Changing a helical minibinder against a cupin type-2 domain-containing protein

The binder covered a highly charged surface of its target, a cupin type-2 domain-containing protein. Two stretches of chain formed this surface: a lysine-rich strand and loop near the N terminus, and a largely acidic loop near the C terminus that also presented an arginine and a leucine.

Target sequence: MTQHKEVKKEWGKEEWITNRDYCGKKLTLNKGFRCSMHYHKNKDETFYILKGRVLMETNNEKRIMLPGDSILITPNTKHRFTGLEDSEIMEFSTHHEDSDSYRDELSGKVDLDKLDLK

Starting sequence of the 70-residue binder: QSARFKRSLAKIQSLAKDGTDNQLINAADDHLEQLSYLEGYTPAEKAEEEEGYEELRAIVAAILKKRKAQ

This is the structural model for those sequences.
């Protein structure tokens, strides 16, 4: 399937390239925005940074990710990404279903000056 | 407020009673996400739907805040 699906998000957008037994998405992440802290019970995914600067939080750990960096997020791992700059991220994963996402906060704007980057 | 807004609000009000946090968040996010697929809307109509989305977000945020305080 070659249909390109765009999904608008409070933090930017997702461009769904494919979603079969494997899933490929390009995420546009606006500076000063973050997704919700969430996890998946089934999806196994890798984020790869194409552009920008991203704070990736996983469970109780955090990492600043730059172009060329990647991170594996296994099922049940809580994670949240924050755009320290306007960023582009590739997501490679197993099949995605919206019902496989578990979160208890809204995504949205964050005050970058208040982030603990250390 | 549009018929789309009223349907989303009714779903959120129902979920406030017996829905999960995730279901509440998804109901608000679905409102925004579906705007990309709406055809024939004028700029004023799109702006109205975006204002509706912000209102739905605020309602969900208030529900989540109340749940955390309990």

Binder helices 2 and 3 faced the site. Below, residues 5–10 and 98–108 belong to the target, and residues 21–68 to the binder. All structures and effects on binding were predicted by computation, and none was measured. Each candidate carried one change and was compared with its parent, the best design up to that point.

1. Predicted binding after A62K was on par with that of the parent. Neither alanine nor lysine at this helix 3 position made a lasting contact with the target, so the added charge apparently had little to act on. The change was not kept.

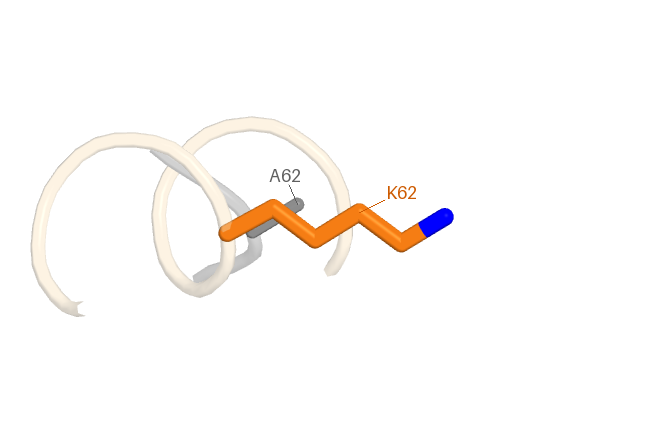
A62K, with the old side chain in gray and the new one in orange; target residues, blue in other close-ups, are too distant to appear. These views use one predicted model apiece and draw its polar contacts as dashes; only those that persist from model to model count as bonds in the text.

2. I25E reduced predicted target engagement. In the parent, I25 of helix 2 lay against target R103, D104, E105 and L106, whereas the glutamate could not be placed reliably. The change probably removed nonpolar packing while bringing a negative charge toward two acidic residues. I25 was retained.

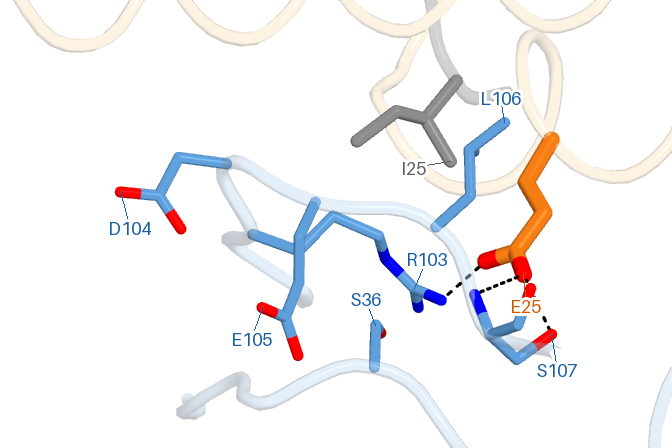
I25E beside the target loop from R103 to S107.

3. D29S gave essentially no change in computed affinity. On helix 2, the aspartate's salt bridge to target R103 became a hydrogen bond from serine, while binder L32 and R57 gained contacts with target E10. These interactions may have offset the lost ion pair. The parent stayed as it was.

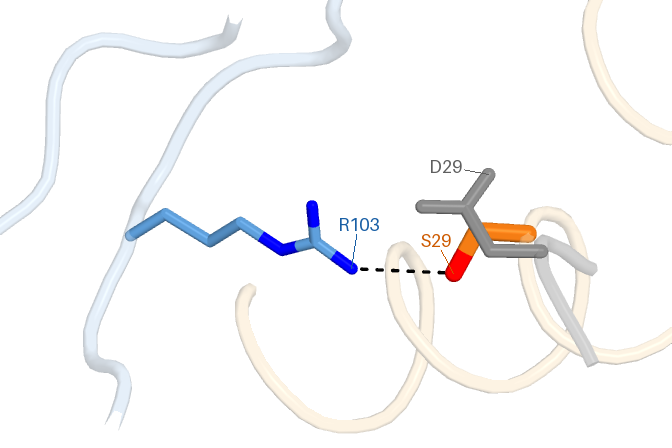
D29S with target R103.

4. Binding after N26Q was predicted to be far better than that of the parent. On helix 2, asparagine had hydrogen-bonded to target R103; glutamine kept that bond and also rested against target D98 and hydrogen-bonded to it. One extra methylene plausibly let a slim, flexible amide span both residues. Nearby, binder N22 settled against S101 and R103. Farther away, binder E33 switched its salt bridge from K9 to K5, and Y37 lost its packing with K5. This candidate became the parent.

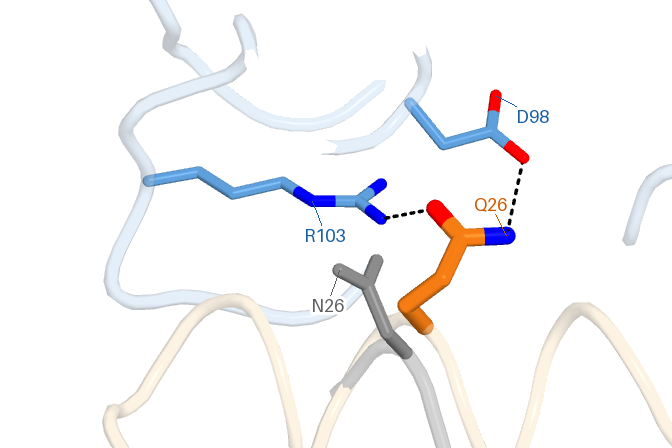
N26Q with target D98 and R103.

5. E33D greatly reduced modelled engagement. E33 of helix 2 had paired with target K5 and touched V7, but the shorter aspartate had no dependable placement. Those contacts may have mattered in this parent, although the cause remained uncertain without a clear structure. The change was discarded.

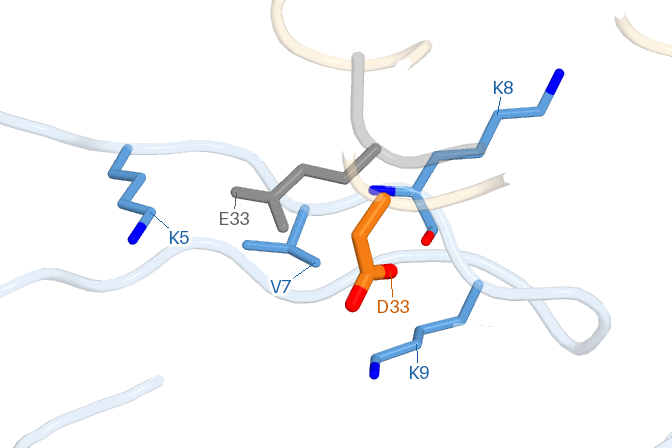
E33D with target K5, V7, K8 and K9.

6. R57Y brought a loss in predicted affinity. Like the arginine on helix 3, tyrosine lay against target E10 and L106 and hydrogen-bonded to the backbone of S107, and binder L64 gained contact with L106. The contacts therefore did not explain the loss, though removing a positive charge near E10 may have contributed. R57 stayed.

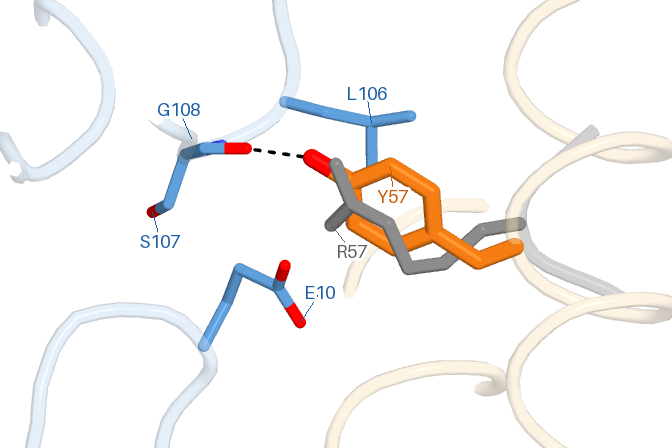
R57Y with target E10, L106, S107 and G108.

7. Computed binding after E54R was better than that of the parent. E54 of helix 3 had held a negative charge close to target E10, and arginine formed a salt bridge there instead. Turning repulsion into a direct ion pair evidently outweighed the loss of the hydrogen bond between binder Q26 and target D98. The parent now carried N26Q/E54R.

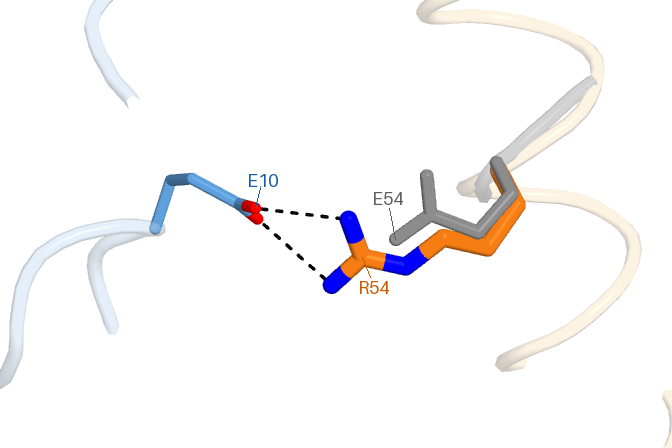
E54R with target E10.

8. L32Q sharply reduced predicted engagement. L32 of helix 2 had packed against target K8 and K9. Glutamine kept both contacts and added a hydrogen bond to E10, but binder E50 lost its salt bridge to K8. Lysines have long hydrocarbon stems, which probably suited leucine better than a polar amide. The change was rejected.

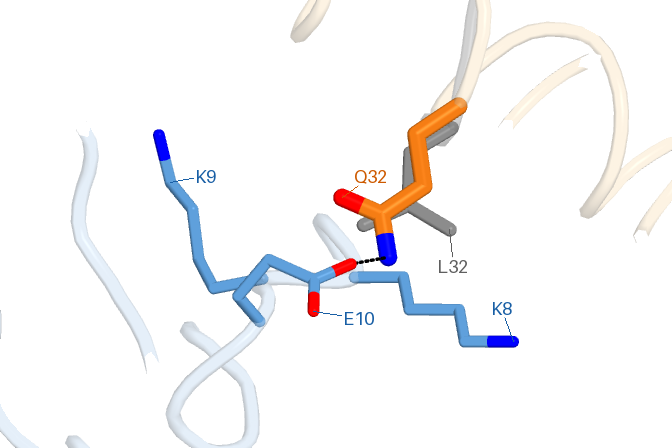
L32Q with target K8, K9 and E10.

9. L32D caused a large loss in computed affinity. Although an acid might seem a natural partner for target K8 and K9, aspartate took up no well-defined position. It was probably too short and polar to replace leucine's packing, and it was not adopted.

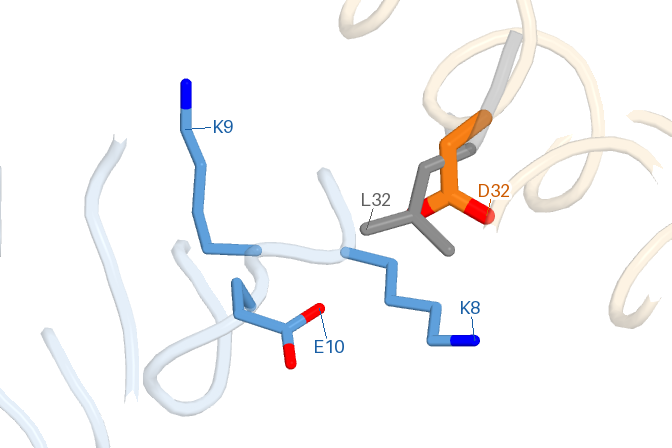
L32D beside target residues K8 to E10.

10. Modelled binding after L32R was far worse than that of the parent. Arginine could not be placed with confidence either, and its charge would be expected to repel target K8 and K9. With an amide, an acid and a base all disfavored, the position appeared to need nonpolar packing. L32 remained.

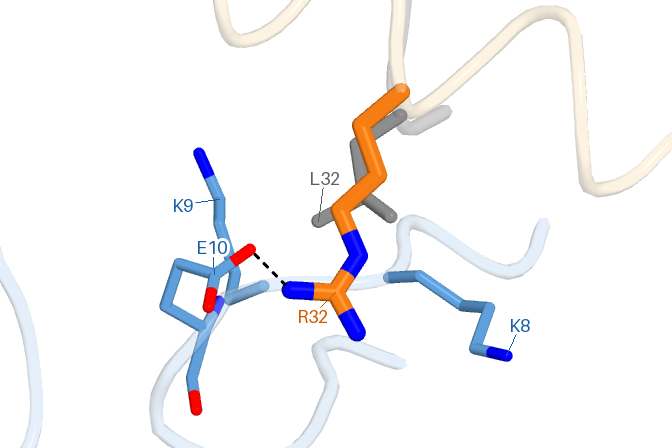
L32R with target K8, K9 and E10.

11. R57H strongly reduced predicted engagement. Histidine preserved the contact with target L106 and the bond to the S107 backbone, but no longer touched E10, perhaps because it is shorter and mostly uncharged. Binder N22 and Q26 also lost packing against the target's C-terminal loop, and gains at binder E33, Y53 and V60 did not compensate. The parent was unchanged.

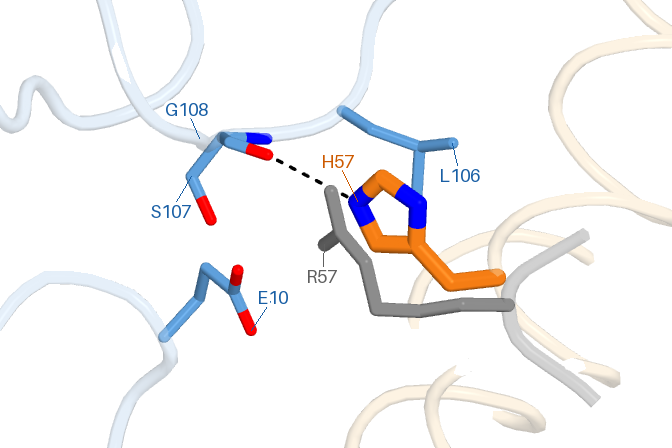
R57H with target E10, L106, S107 and G108.

12. I25E, now made in the N26Q/E54R parent, gave a large loss in predicted affinity. Isoleucine's packing along target R103 to L106 again gave way to a glutamate of uncertain position. The repeat supported a need for a nonpolar side chain against this loop, and I25 was kept.

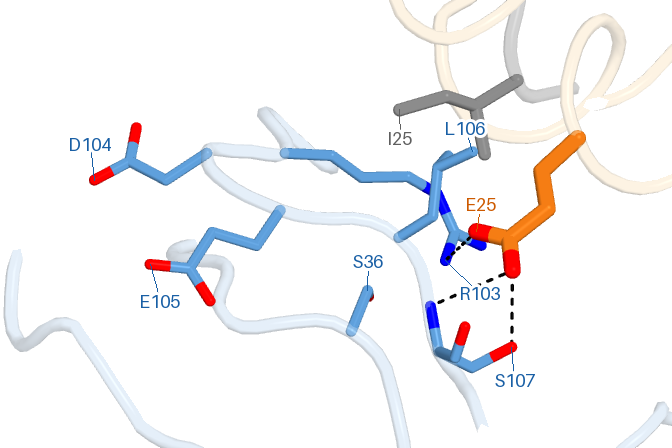
I25E with target R103, D104, E105, L106 and S107.

13. Binding after A61L was predicted to be worse than that of the parent. A61 of helix 3 only grazed target L106, whereas leucine packed against it. That added contact did not account for the result, but showed that more nonpolar packing need not help. Alanine stayed.

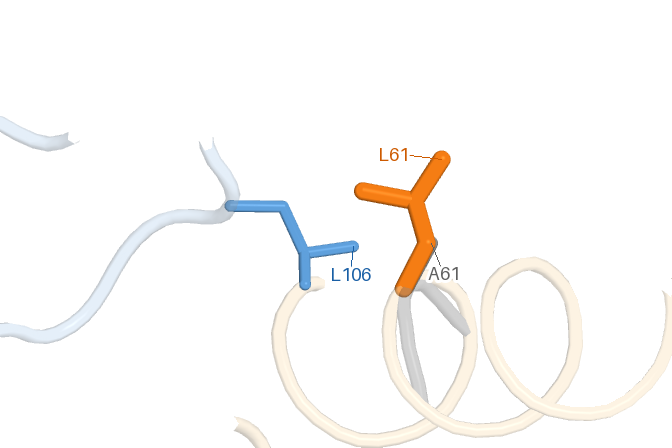
A61L with target L106.

14. R57L greatly weakened computed engagement. Leucine still touched target L106 but lost both the E10 contact and the bond to the S107 backbone. A new salt bridge between binder D29 and target K9 did not make up the difference. Arginine, which was retained, seemed to suit this site by combining reach, positive charge and hydrogen bonding.

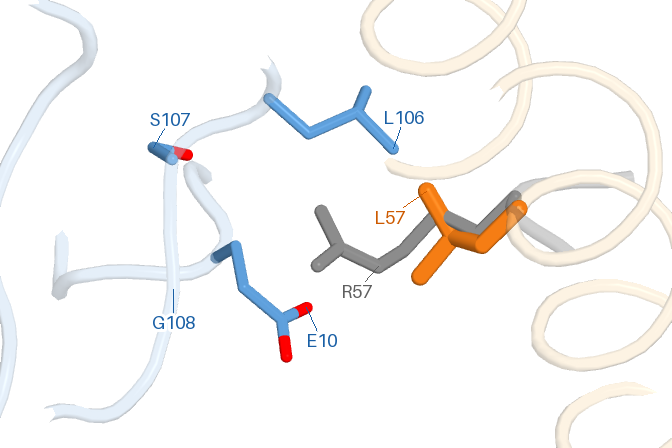
R57L with target E10, L106, S107 and G108.

15. R54K produced a loss in modelled affinity. The charge was conserved, yet lysine made no persistent target contact where arginine had paired with E10. Arginine's greater length and broad guanidinium group were probably needed to hold that salt bridge. R54 was kept.

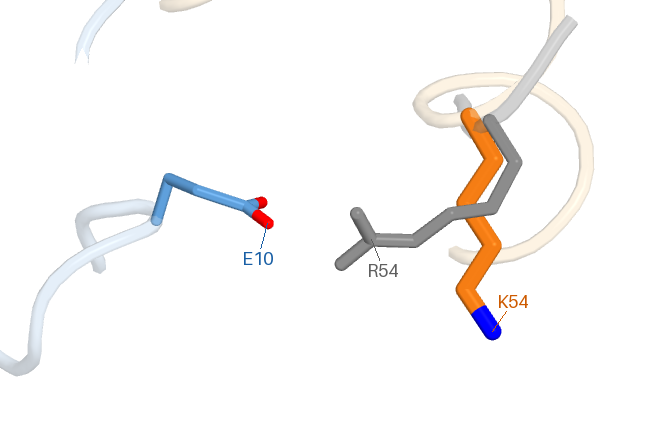
R54K with target E10.

16. Predicted binding after D21S was better than that of the parent. D21 of helix 2 had rested against target D104, bringing two negative charges together. Serine kept the contact without the charge, which likely explained the gain. Binder L64 also picked up contact with target E105, while binder K68 lost its hold on D104. The parent became D21S/N26Q/E54R.

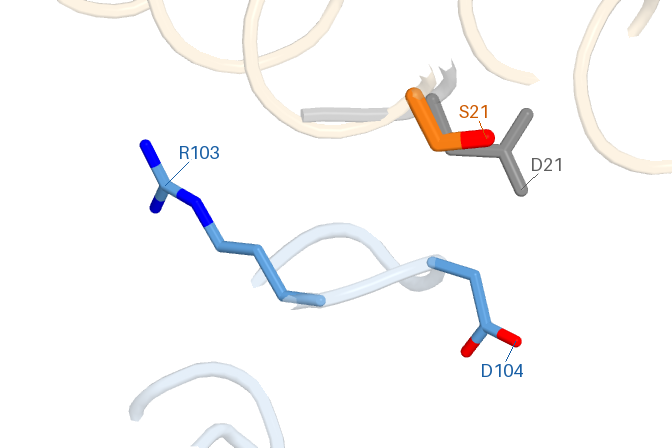
D21S with target R103 and D104.

17. L64M reduced modelled engagement. On helix 3, leucine had lain against target E105, whereas methionine lay against D104. Binder S21 gained a hydrogen bond to D104, but I25 lost its packing with both D104 and E105. Disturbing I25 may have been the greater cost, and the change was dropped.

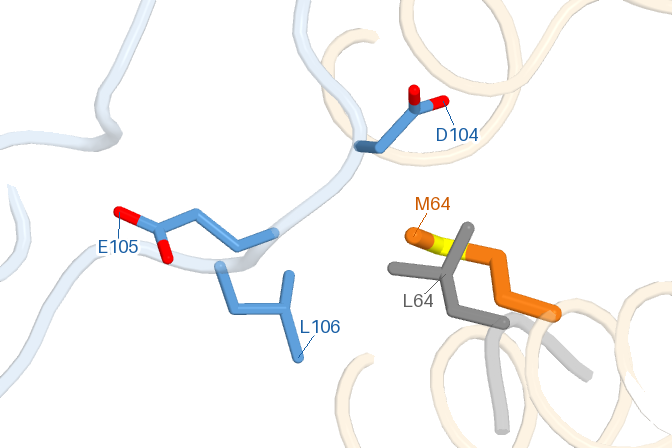
L64M with target D104, E105 and L106.

18. Q26Y led to a large loss in predicted affinity. Tyrosine packed against target D98 and R103 and bonded to the D98 backbone, but gave up glutamine's hydrogen bond to R103. Binder N22 lost its own bonds to the D98 backbone and R103, along with its S101 packing, and shifted to target Y102 and the R103 backbone. The bulky ring appeared to disrupt a shared polar network. Q26 remained.

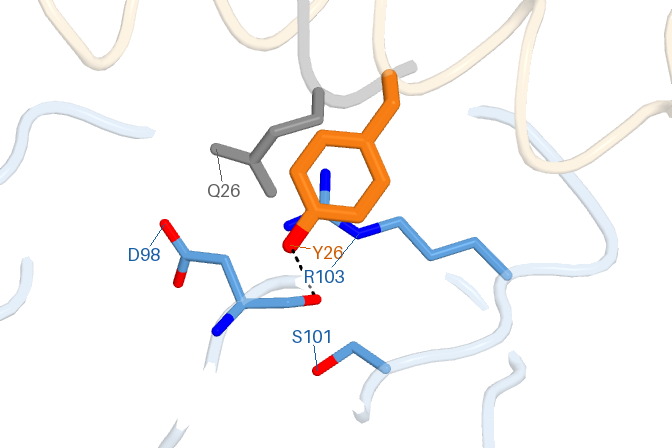
Q26Y with target D98, S101 and R103.

19. Binding after E33D, this time in the D21S/N26Q/E54R parent, was predicted to improve. Here E33 only touched target V7 and had no salt bridge to K5 to lose. Aspartate kept the V7 contact and added a hydrogen bond to the backbone of K8, while binder L32 gained packing with target E10. The contrast with candidate 5 suggested a dependence on the surrounding sequence, although uncertainty in the earlier model may also have contributed. The change was kept.

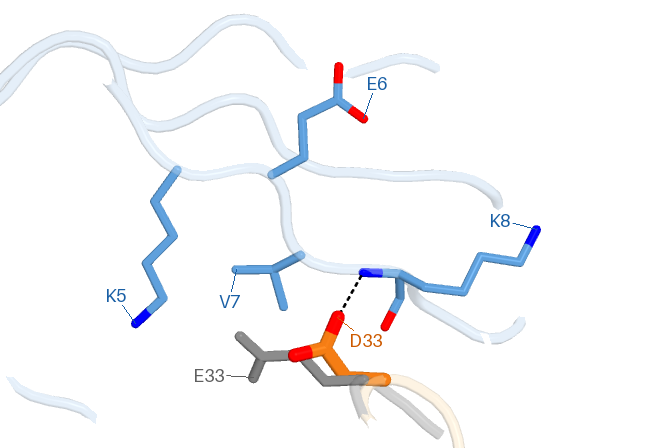
E33D with target K5, E6, V7 and K8.

The best design overall was candidate 19, carrying D21S/N26Q/E33D/E54R. Its interface was modelled with confidence, and its predicted binding was far better than that of the starting design.

Final sequence: QSARFKRSLAKIQSLAKDGTSNQLIQAADDHLDQLSYLEGYTPAEKAEEEEGYRELRAIVAAILKKRKAQ

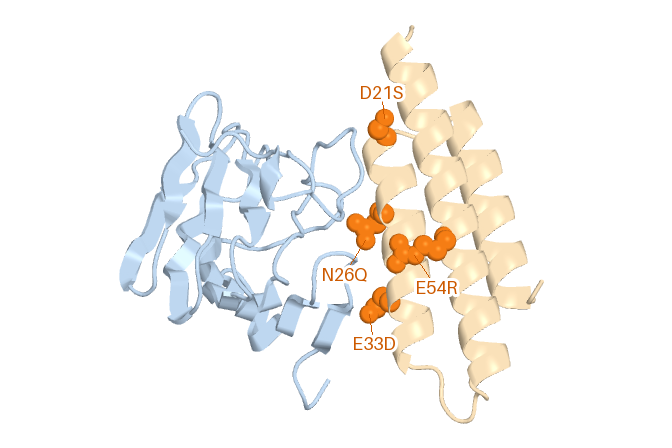
The final complex, with the target in pale blue, the binder in pale orange and the side chains that differ from the start as orange spheres.

Against this charged target, the predictions favored two nonpolar anchors on the binder: I25 along target R103 to L106, and L32 against K8 to E10. Around them they favored polar side chains of suitable length. N22 and Q26 engaged target D98 and R103, and D29 paired with K9 and R103, although serine was tolerated there in the starting design. D33 bonded to the target strand's backbone, but helped only in the later parent. Near the target's acids, the preference was for a neutral serine at 21 beside D104 and for arginines at 54 and 57 beside E10, with R57 also reaching L106 and S107.

The predictions disfavored acids at binder positions 21, 25 and 54, polar or charged residues at 32, and a bulky ring at 26. They also weighed against lysine in place of R54, every tested replacement of R57, leucine at 61 and methionine at 64.